# Designing an antibody against archaeal ribonuclease P protein component 4

The target is protein component 4 of archaeal ribonuclease P, the enzyme that trims the 5′ ends of precursor tRNAs. The binder is an antibody Fv with a heavy chain (HC) and a light chain (LC).

Target sequence: MVKVSIKTARQQTAKSRIKTLFEEAEKRQQYAKRYITLARKIAQKNNVRIPLELRRRFCKNCNAYLIPGKNCRIRTYKQKVIIRCLECHTIKRIPVKKR

Starting binder: VH: QVQLVESGGGVVQPGRSLRLSCAASGFNFGVLYMHWVRQAPGKGLEWVAVIIIVMDKEYYTDSVKGRFTISRDNSKNTLYLQMNTLRAEDTAVYYCAREQSSPRNFDYYYMDVWGKGTTVTVSS VL: DIQMTQSPSSLSASVGDRVTITCRASQSISSYLNWYQQKPGKAPKLLIYAASSLQSGVPSRFSGSGSGTDFTLTISSLQPEDFATYYCQQDKSVYLTFGGGTKVEIK

Co-folded model of the target and the binder:
């Protein structure tokens, strides 16, 4: 029998809520900043990290949900992925694993 | 040598499914945009789908949304297109393509490597 | 959705002629415009990116111009190997679109 701690159960619930908020941010873009702001608060309060793929879908500076070609531009340079938020002009650089 | 090779095309009946593969070699598969583009007999190029690998996010043209799924397997360096509920209008040569930034100005993107194409024919 | 209108749909020209192909976007795409060449039975090949930048290995008789909504591909002296169909493609949006193509036939 696998026993799940109360802390682990709260963290799993928080992760599920964060995922739902990201889905809603894409669907209801007029409310997207509110949903991203809430998702970050939930993550902080419950000491969970937003999954890597979702961390790449929002601007940490202005909480915009990033949609390429609409409000961000993604490019590569010197084996890094560069994401430019067009709402606040913040640039995020993601190193790419060499193969 | 950077190369893309499609496979999995064939003749299928309407309503059936088909899975296309695109084997990639000679570049870092996990970095960029990967696309499927199709061309019906005697017609122009039509963009079908993209996967933005860094975000793990997919976008589709309206006519295939809900029926087609673009995906990849990074360990096999392979892009896929799962095509469900095929229709006669899906008949085309299907190309996979890598979208790459310019080395001189990395704000500009283009499809620099294309596969040879694989033919899908949907008929009864 | 960004619509790309390409003209003419076809043309016939002689070796040595100057050929001009135009492409119009339904909204401003800045210089996020690429040109491709496709020969029968082959995959498309990139000619020009960023509206006017010539891809490596492409002959200098090809040139591109324009920004915003109106773009032009020019072949300064048509050669026999330039028999092909040419496509513009916008890269402003994640939803890519191509022009309808221009078939160039050599007399």
């Amino acid at each position: 029998m696998v026993k799940v701690s109360i802390k682990t159960a709260r963290q799993q619930t928080a992760k599920s809520r964060i995922k739902t908020l990201f889905e809603e941010a894409e669907k209801r873009q007029q409310y997207a900043k509110r949903y991203i702001t809430l998702a970050r608060k939930i993550a902080q309060k419950n000491n969970v990290r937003i999954p890597l793929e979702l961390r790449r879908r929002f601007c940490k500076n202005c909480n915009a949900y990033l949609i390429p070609g609409k409000n961000c531009r993604i490019r590569t340079y010197k084996q890094k992925v560069i994401i430019r938020c067009l709402e606040c002009h913040t640039i995020k650089r993601i190193p790419v694993k060499k193969r | 040598q950077v190369q893309l090779v499609e496979s999995g095309g064939g003749v299928v009946q309407p309503g059936r499914s088909l899975r296309l593969s695109c084997a990639a070699s000679g570049f870092n598969f996990g970095v960029l945009y990967m696309h499927w583009v199709r061309q019906a007999p005697g017609k122009g190029l039509e963009w079908v789908a993209v996967i933005i690998i860094v975000m793990d996010k997919e976008y589709y043209t309206d006519s295939v949304k809900g029926r087609f799924t673009i995906s990849r397997d990074n360990s096999k360096n392979t892009l896929y297109l799962q095509m469900n509920t095929l229709r006669a209008e899906d008949t085309a040569v299907y190309y996979c393509a890598r979208e790459q930034s310019s080395p001189r100005n990395f704000d500009y993107y283009y499809m620099d490597v294309w596969g040879k194409g694989t033919t899908v024919t949907v008929s009864s | 959705d960004i619509q790309m209108t390409q003209s003419p749909s076809s043309l016939s020209a002689s070796v040595g002629d100057r050929v001009t192909i135009t492409c119009r976007a339904s909204q401003s795409i800045s210089s996020y415009l690429n040109w491709y060449q496709q020969k029968p039975g082959k995959a498309p090949k990139l000619l020009i990116y960023a509206a006017s930048s010539l891809q490596s290995g492409v002959p200098s008789r090809f040139s591109g111009s324009g920004s915003g909504t109106d773009f032009t591909l020019t072949i300064s002296s048509l050669q026999p190997e330039d028999f092909a169909t040419y496509y513009c493609q916008q890269d402003k949006s994640v939803y890519l679109t191509f022009g309808g193509g221009t078939k160039v036939e050599i007399k």

The site spans target strands (including R73 to Y77, V81 and R84), loops (P68, V96, K97) and helices (E26, E53, R56, R57). It mixes basic side chains with hydrophobic patches, and the starting binder meets it mainly through the HC loops.

Numbering is sequential along each chain and follows no antibody scheme. Binder residues are marked HC or LC, and unmarked residues are the target's. Each candidate is compared with the parent sequence, the best design up to that point. None of these binders has been made or tested, so all structures and outcomes are predictions.

## 1. HC V31L + D56N + F106Y

The candidate ranks higher and becomes the parent sequence. In CDR-H1, HC L31 keeps V96 but leaves T76. In CDR-H2, HC N56 retains the backbone hydrogen bond to R57 and adds a bond to E53, an acid that may suit an amide better than another acid. In CDR-H3, HC Y106 lies against R75 and Y77 as phenylalanine did. No single mutation can be credited.

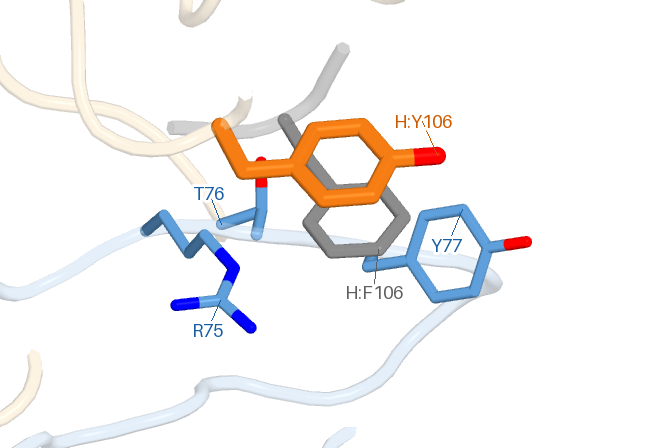
HC F106Y beside target R75, T76 and Y77, with the old side chain gray, the new one orange and target residues blue. Only one of the repeated predictions is pictured each time, with dashes for its possible hydrogen bonds; the text counts only contacts that most of the models share.

## 2. HC G30N + N105E + Y109H

These mutations also rank higher and are carried forward. HC positions 30 and 105 previously had no lasting contact; now HC N30 brushes V96, K97 and R99, and HC E105 grazes R75. HC H109 keeps tyrosine's hydrogen bond to the I74 backbone but gives up R73 and R75. Added negative charge near arginines may help, though such faint contacts explain little.

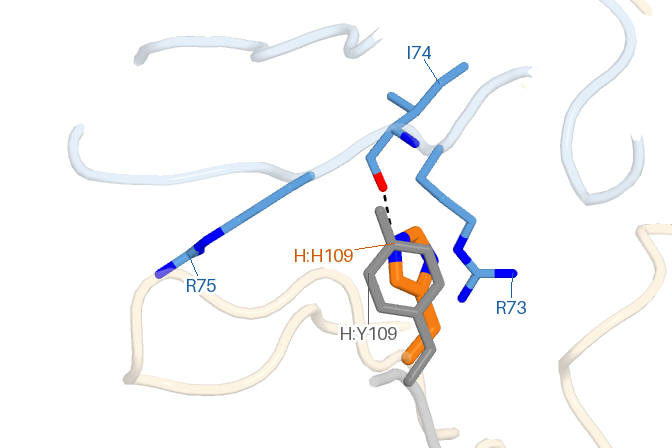
HC Y109H with target R73, I74 and R75.

## 3. HC N28T + L31V + K57M

This combination ranks lower, so the parent sequence stays. HC T28 loses a hydrogen bond to Q79, and HC V31 trades Q79 for T76. HC M57 rests on P68, but being neutral it cannot keep lysine's salt bridge to E26. That loss may outweigh any relief from removing a positive charge near target R57.

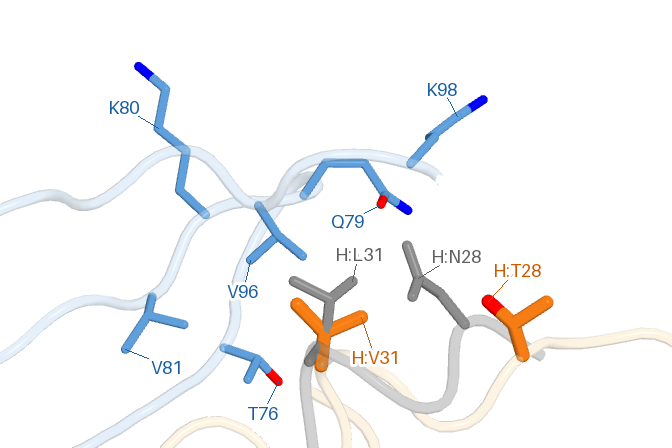
HC L31V and N28T with target T76, Q79, V81 and V96.

## 4. HC E99Q + Y110L

The pair ranks higher and joins the parent sequence. Neither CDR-H3 position holds a steady contact with the target, before or after. Elsewhere, HC Y106 regains Y77, while LC D91 loses a salt bridge to R73. The contacts do not explain the gain, which might come from how the loop is supported.

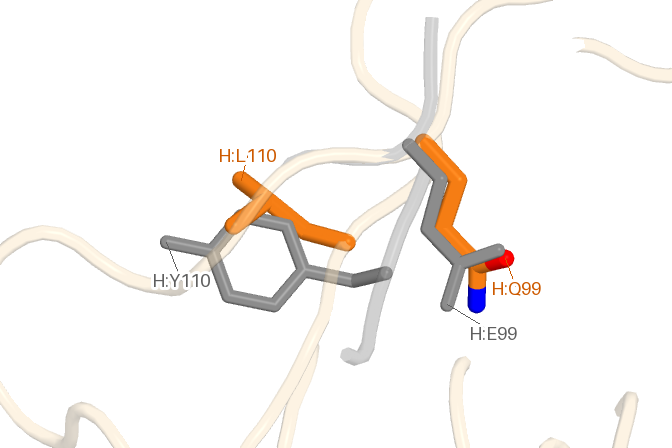
HC E99Q and Y110L, with no target residue near enough to draw.

## 5. HC E105Y + Y106F + H109D

The result ranks lower and is set aside. HC position 105 stays clear of the target, and HC F106 moves from Y77 to R75 and I82. HC D109 forms a salt bridge with R73 in place of histidine's bond to the I74 backbone. A new charge pair evidently does not guarantee a better design.

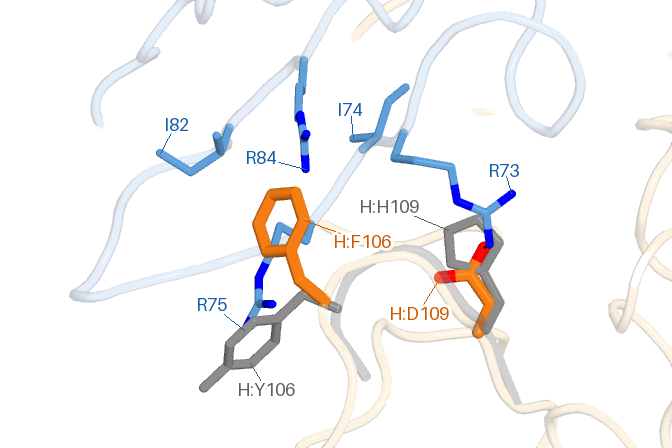
HC Y106F and H109D near target R73, I74, R75, I82 and R84, with the old binder overlaid on the new pose.

## 6. HC L31V + L32P + LC Y32W

Against the parent sequence, this candidate ranks lower. HC V31 adds V81 to its neighbors, and LC W32 covers R73 as tyrosine did. The clearest loss is at HC position 32, where leucine lay along I74, R75 and T76 and proline has no stable contact. Proline's restricted backbone may also distort CDR-H1.

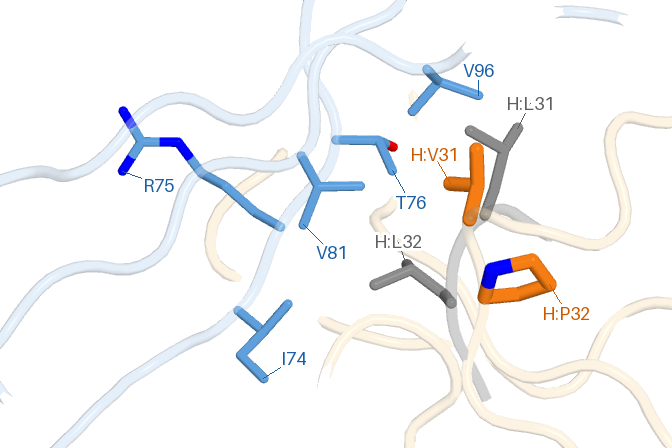
HC L31V and L32P with target I74, R75, T76, V81 and V96.

## 7. HC N28T + N56D

The candidate ranks higher and is the new parent sequence. HC T28 gives up a hydrogen bond, here to the K97 backbone. HC D56, the starting residue restored, loses contact with E53 but keeps its backbone bond to R57. These losses do not account for the improvement. Since HC N28T also appears in candidate 3, the other mutations there look the likelier cause of that drop.

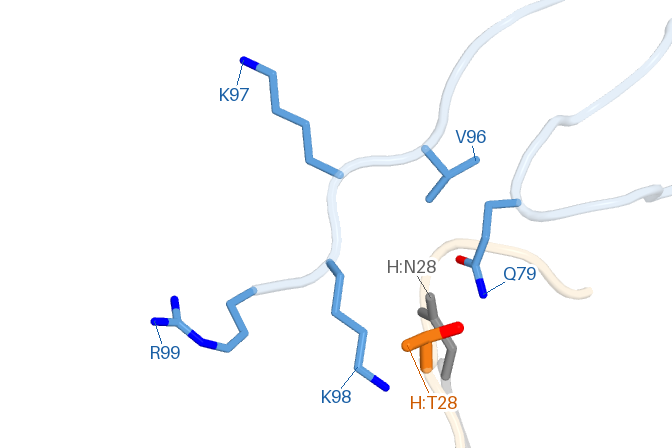
HC N28T with target Q79, V96, K97, K98 and R99.

## 8. HC K57I + H109P

This pair ranks far lower. HC I57 still touches target R57 but cannot pair with E26. HC P109, which has no hydrogen bond donor, loses the bond to the I74 backbone. HC M55 also slips off R56 and R57, so the damage plausibly involves both CDR-H2 and CDR-H3.

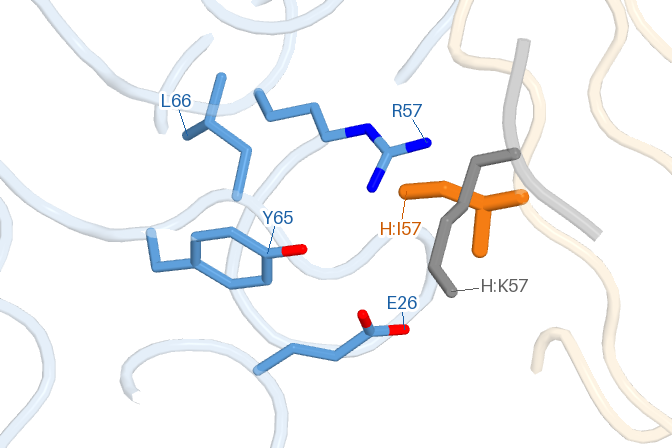
HC K57I with target E26, R57, Y65 and L66.

## 9. HC Y59A + S101G + Y106R

The design ranks far lower with these mutations. HC A59 loses only glancing contacts with E26, I67 and P68. HC G101 keeps a backbone bond to T76, but without serine's side chain it loses R75 and part of the hydrogen bonding to T76. HC R106 replaces aromatic packing against R75 and Y77 with a positive charge near R75 and R84, which probably repel it.

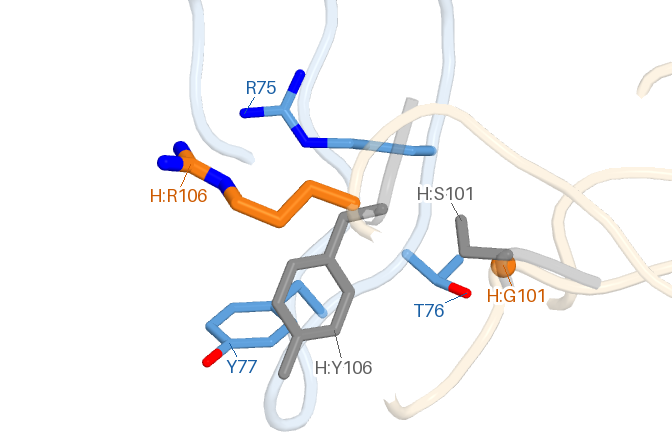
HC Y106R and S101G with target R75, T76 and Y77.

## 10. HC V54M + D56Y + LC Y32D

Here too the candidate ranks far lower. HC V54 nestled among R56, I74, V81 and I94; methionine keeps only V81 and the backbone bond to R56, suggesting that a compact side chain fits better. HC Y56 gains L52, E53 and R56, but HC M55 comes away from R57. LC D32 loses tyrosine's contact with R73 despite carrying the opposite charge to arginine.

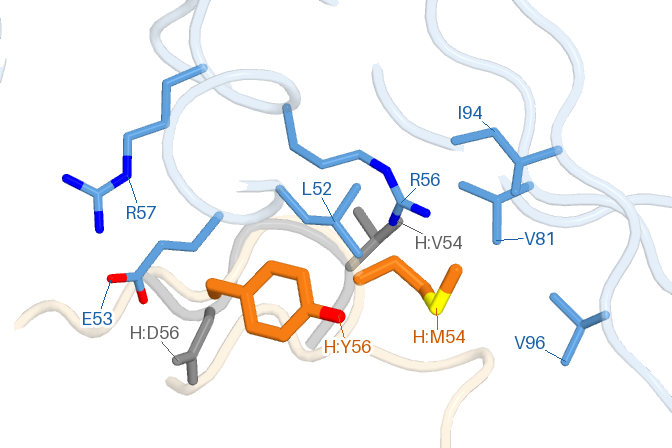
HC V54M and D56Y with target L52, E53, R56, R57, V81 and I94.

## 11. HC N30Q + I52R

This candidate ranks far lower, and its placement on the target is too uncertain to read contacts from. In the parent sequence, HC N30 bonds to the K97 backbone and HC I52 sits against P68. A longer amide might miss that bond, and arginine might fit poorly beside proline on a basic surface, but both ideas are conjecture.

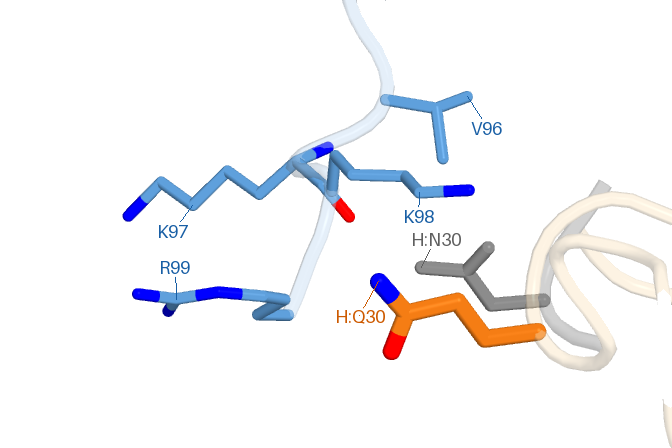
HC N30Q near target V96, K97, K98 and R99, with the variant overlaid on the earlier design's pose.

## 12. HC I52V + LC Y32T

The candidate ranks about level with the parent sequence, which is retained. Both side chains shrink: HC V52 only skims P68 and I74, and LC T32 hardly reaches R73. HC V54 picks up I83, while HC Y106 leaves Y77. Close packing at the mutated positions therefore seems dispensable, at least in this combination.

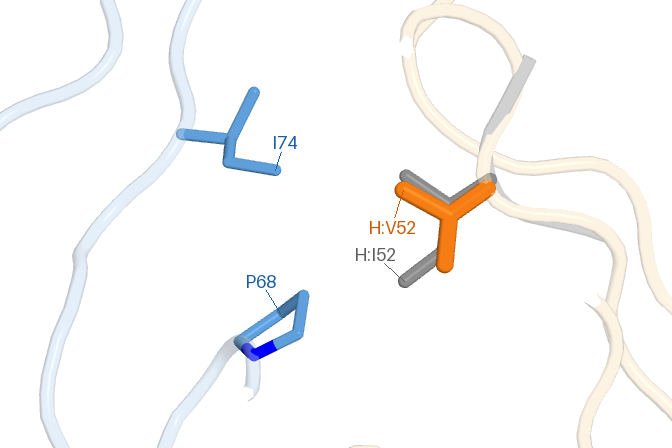
HC I52V with target P68 and I74.

## 13. HC D56R + S101Y

Together these rank far lower. HC R56 reaches E53 and keeps the backbone bond to R57, but brings positive charge to an arginine-rich region. HC Y101 spreads over I74, R75 and T76, exchanging serine's bonds to T76 for a bond to the I74 backbone. HC Y106 loses R75 and Y77, perhaps crowded out by the new ring.

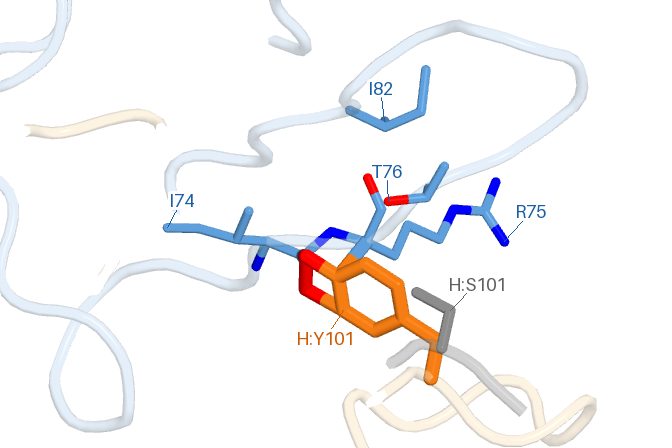
HC S101Y with target I74, R75, T76 and I82.

## 14. HC L31V + D56N + K57M

This set ranks far lower than the parent sequence. The shorter HC V31 no longer holds V96, and HC N56 returns to E53. HC M57 lies against R57, Y65 and P68 but forfeits the E26 salt bridge. As in candidate 3, which shares HC L31V + K57M, new hydrophobic contact does not appear to make up for the losses.

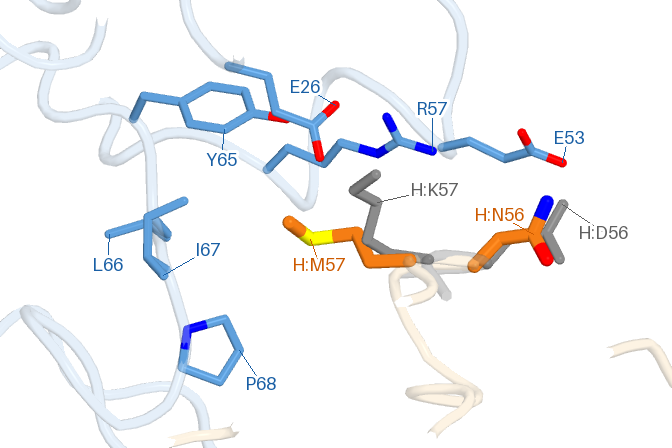
HC K57M and D56N with target E26, E53, R57, Y65 and P68.

## 15. HC N30D + K57W

The candidate ranks far lower. HC D30 loses the K97 backbone bond, possibly because aspartate lacks asparagine's side-chain donor. HC W57 spreads across R56, R57, P68 and I74 and abandons E26. The binder shifts on the target, pulling HC I52 off P68 and HC V54 off R56, so the bulky ring may be displacing its neighbors.

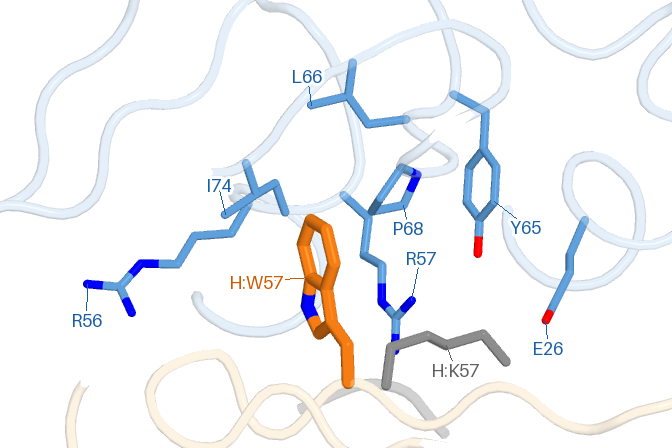
HC K57W with target E26, R56, R57, P68 and I74.

## 16. HC Y33M + LC V94Y

The ranking is essentially unchanged, and the parent sequence is kept. HC M33 settles against I74, which tyrosine only grazed. In CDR-L3, LC Y94 contacts I67 where valine contacted P68. HC Y59 gains a hydrogen bond to E26. These positions seem to tolerate other largely nonpolar side chains without a net benefit.

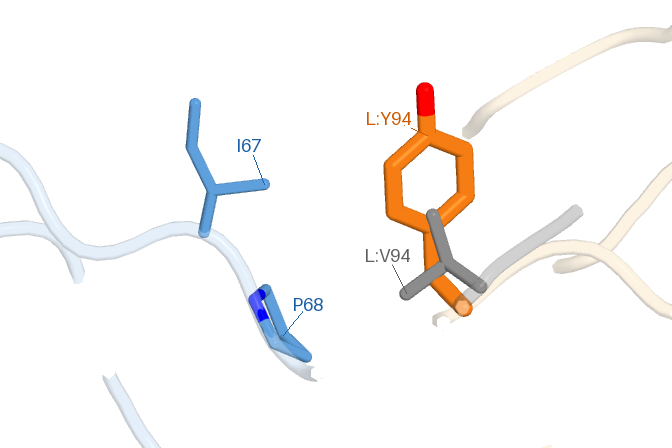
LC V94Y with target I67 and P68.

## 17. HC N30I + K57H + S101G

These mutations rank far lower and yield no reliable model of the complex. They replace the side chains that bond to K97, E26 and T76 in the parent sequence. Isoleucine and glycine offer no side-chain hydrogen bonds, and histidine is shorter than lysine and mostly neutral. Their individual effects cannot be separated.

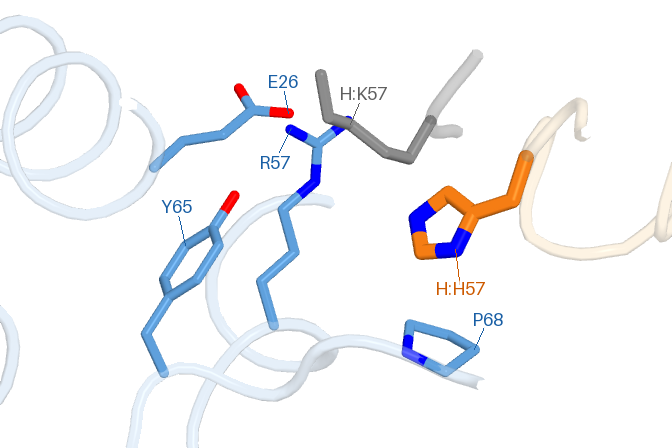
HC K57H with target E26, R57, Y65 and P68.

## What the target wants from a binder

The best design is candidate 7, which ranks far higher than the start and has a confidently predicted interface. It carries HC N28T + G30N + V31L + E99Q + N105E + F106Y + Y109H + Y110L.

Final binder: VH: QVQLVESGGGVVQPGRSLRLSCAASGFTFNLLYMHWVRQAPGKGLEWVAVIIIVMDKEYYTDSVKGRFTISRDNSKNTLYLQMNTLRAEDTAVYYCARQQSSPREYDYHLMDVWGKGTTVTVSS VL: DIQMTQSPSSLSASVGDRVTITCRASQSISSYLNWYQQKPGKAPKLLIYAASSLQSGVPSRFSGSGSGTDFTLTISSLQPEDFATYYCQQDKSVYLTFGGGTKVEIK

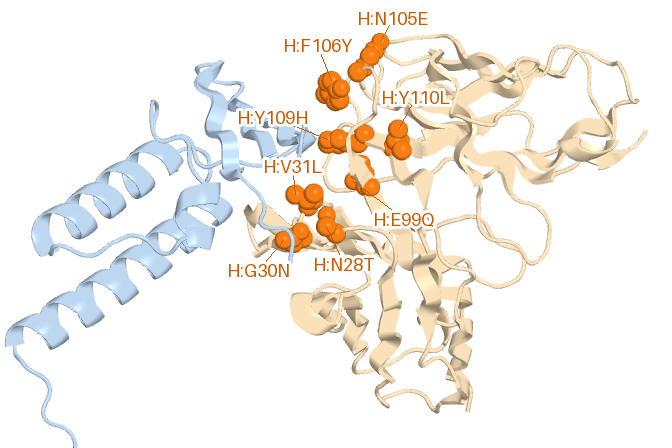
The final complex, with the target pale blue, the binder pale orange and side chains that differ from the start as orange spheres.

Because mutations were always tried in groups, preferences at single positions are inferences. In CDR-H1, the predictions favor an amide at HC N30 for the K97 backbone and leucine at HC position 31 against V96. In CDR-H2, they favor compact HC V54 among I74, V81 and I94, and a long cation at HC K57 to pair with E26; every candidate replacing that lysine ranks lower. HC M55 and D56 hold target R57 through their backbones, with HC M55 also covering P68 and I74.

In CDR-H3, the predictions favor small, polar HC S101 at T76, aromatic HC Y106 over R75 and Y77, and a hydrogen bond from HC H109 to the I74 backbone. HC D107, never varied, supplies an acid for R75 and R84. HC positions 33 and 52 and LC positions 32 and 94 allow some substitution.

The predictions argue against added arginines near this basic surface, proline at HC position 32 or 109, and bulky rings at HC position 56, 57 or 101. Above all, they favor keeping the polar anchors to E26, I74, T76 and K97 over trading them for more packing.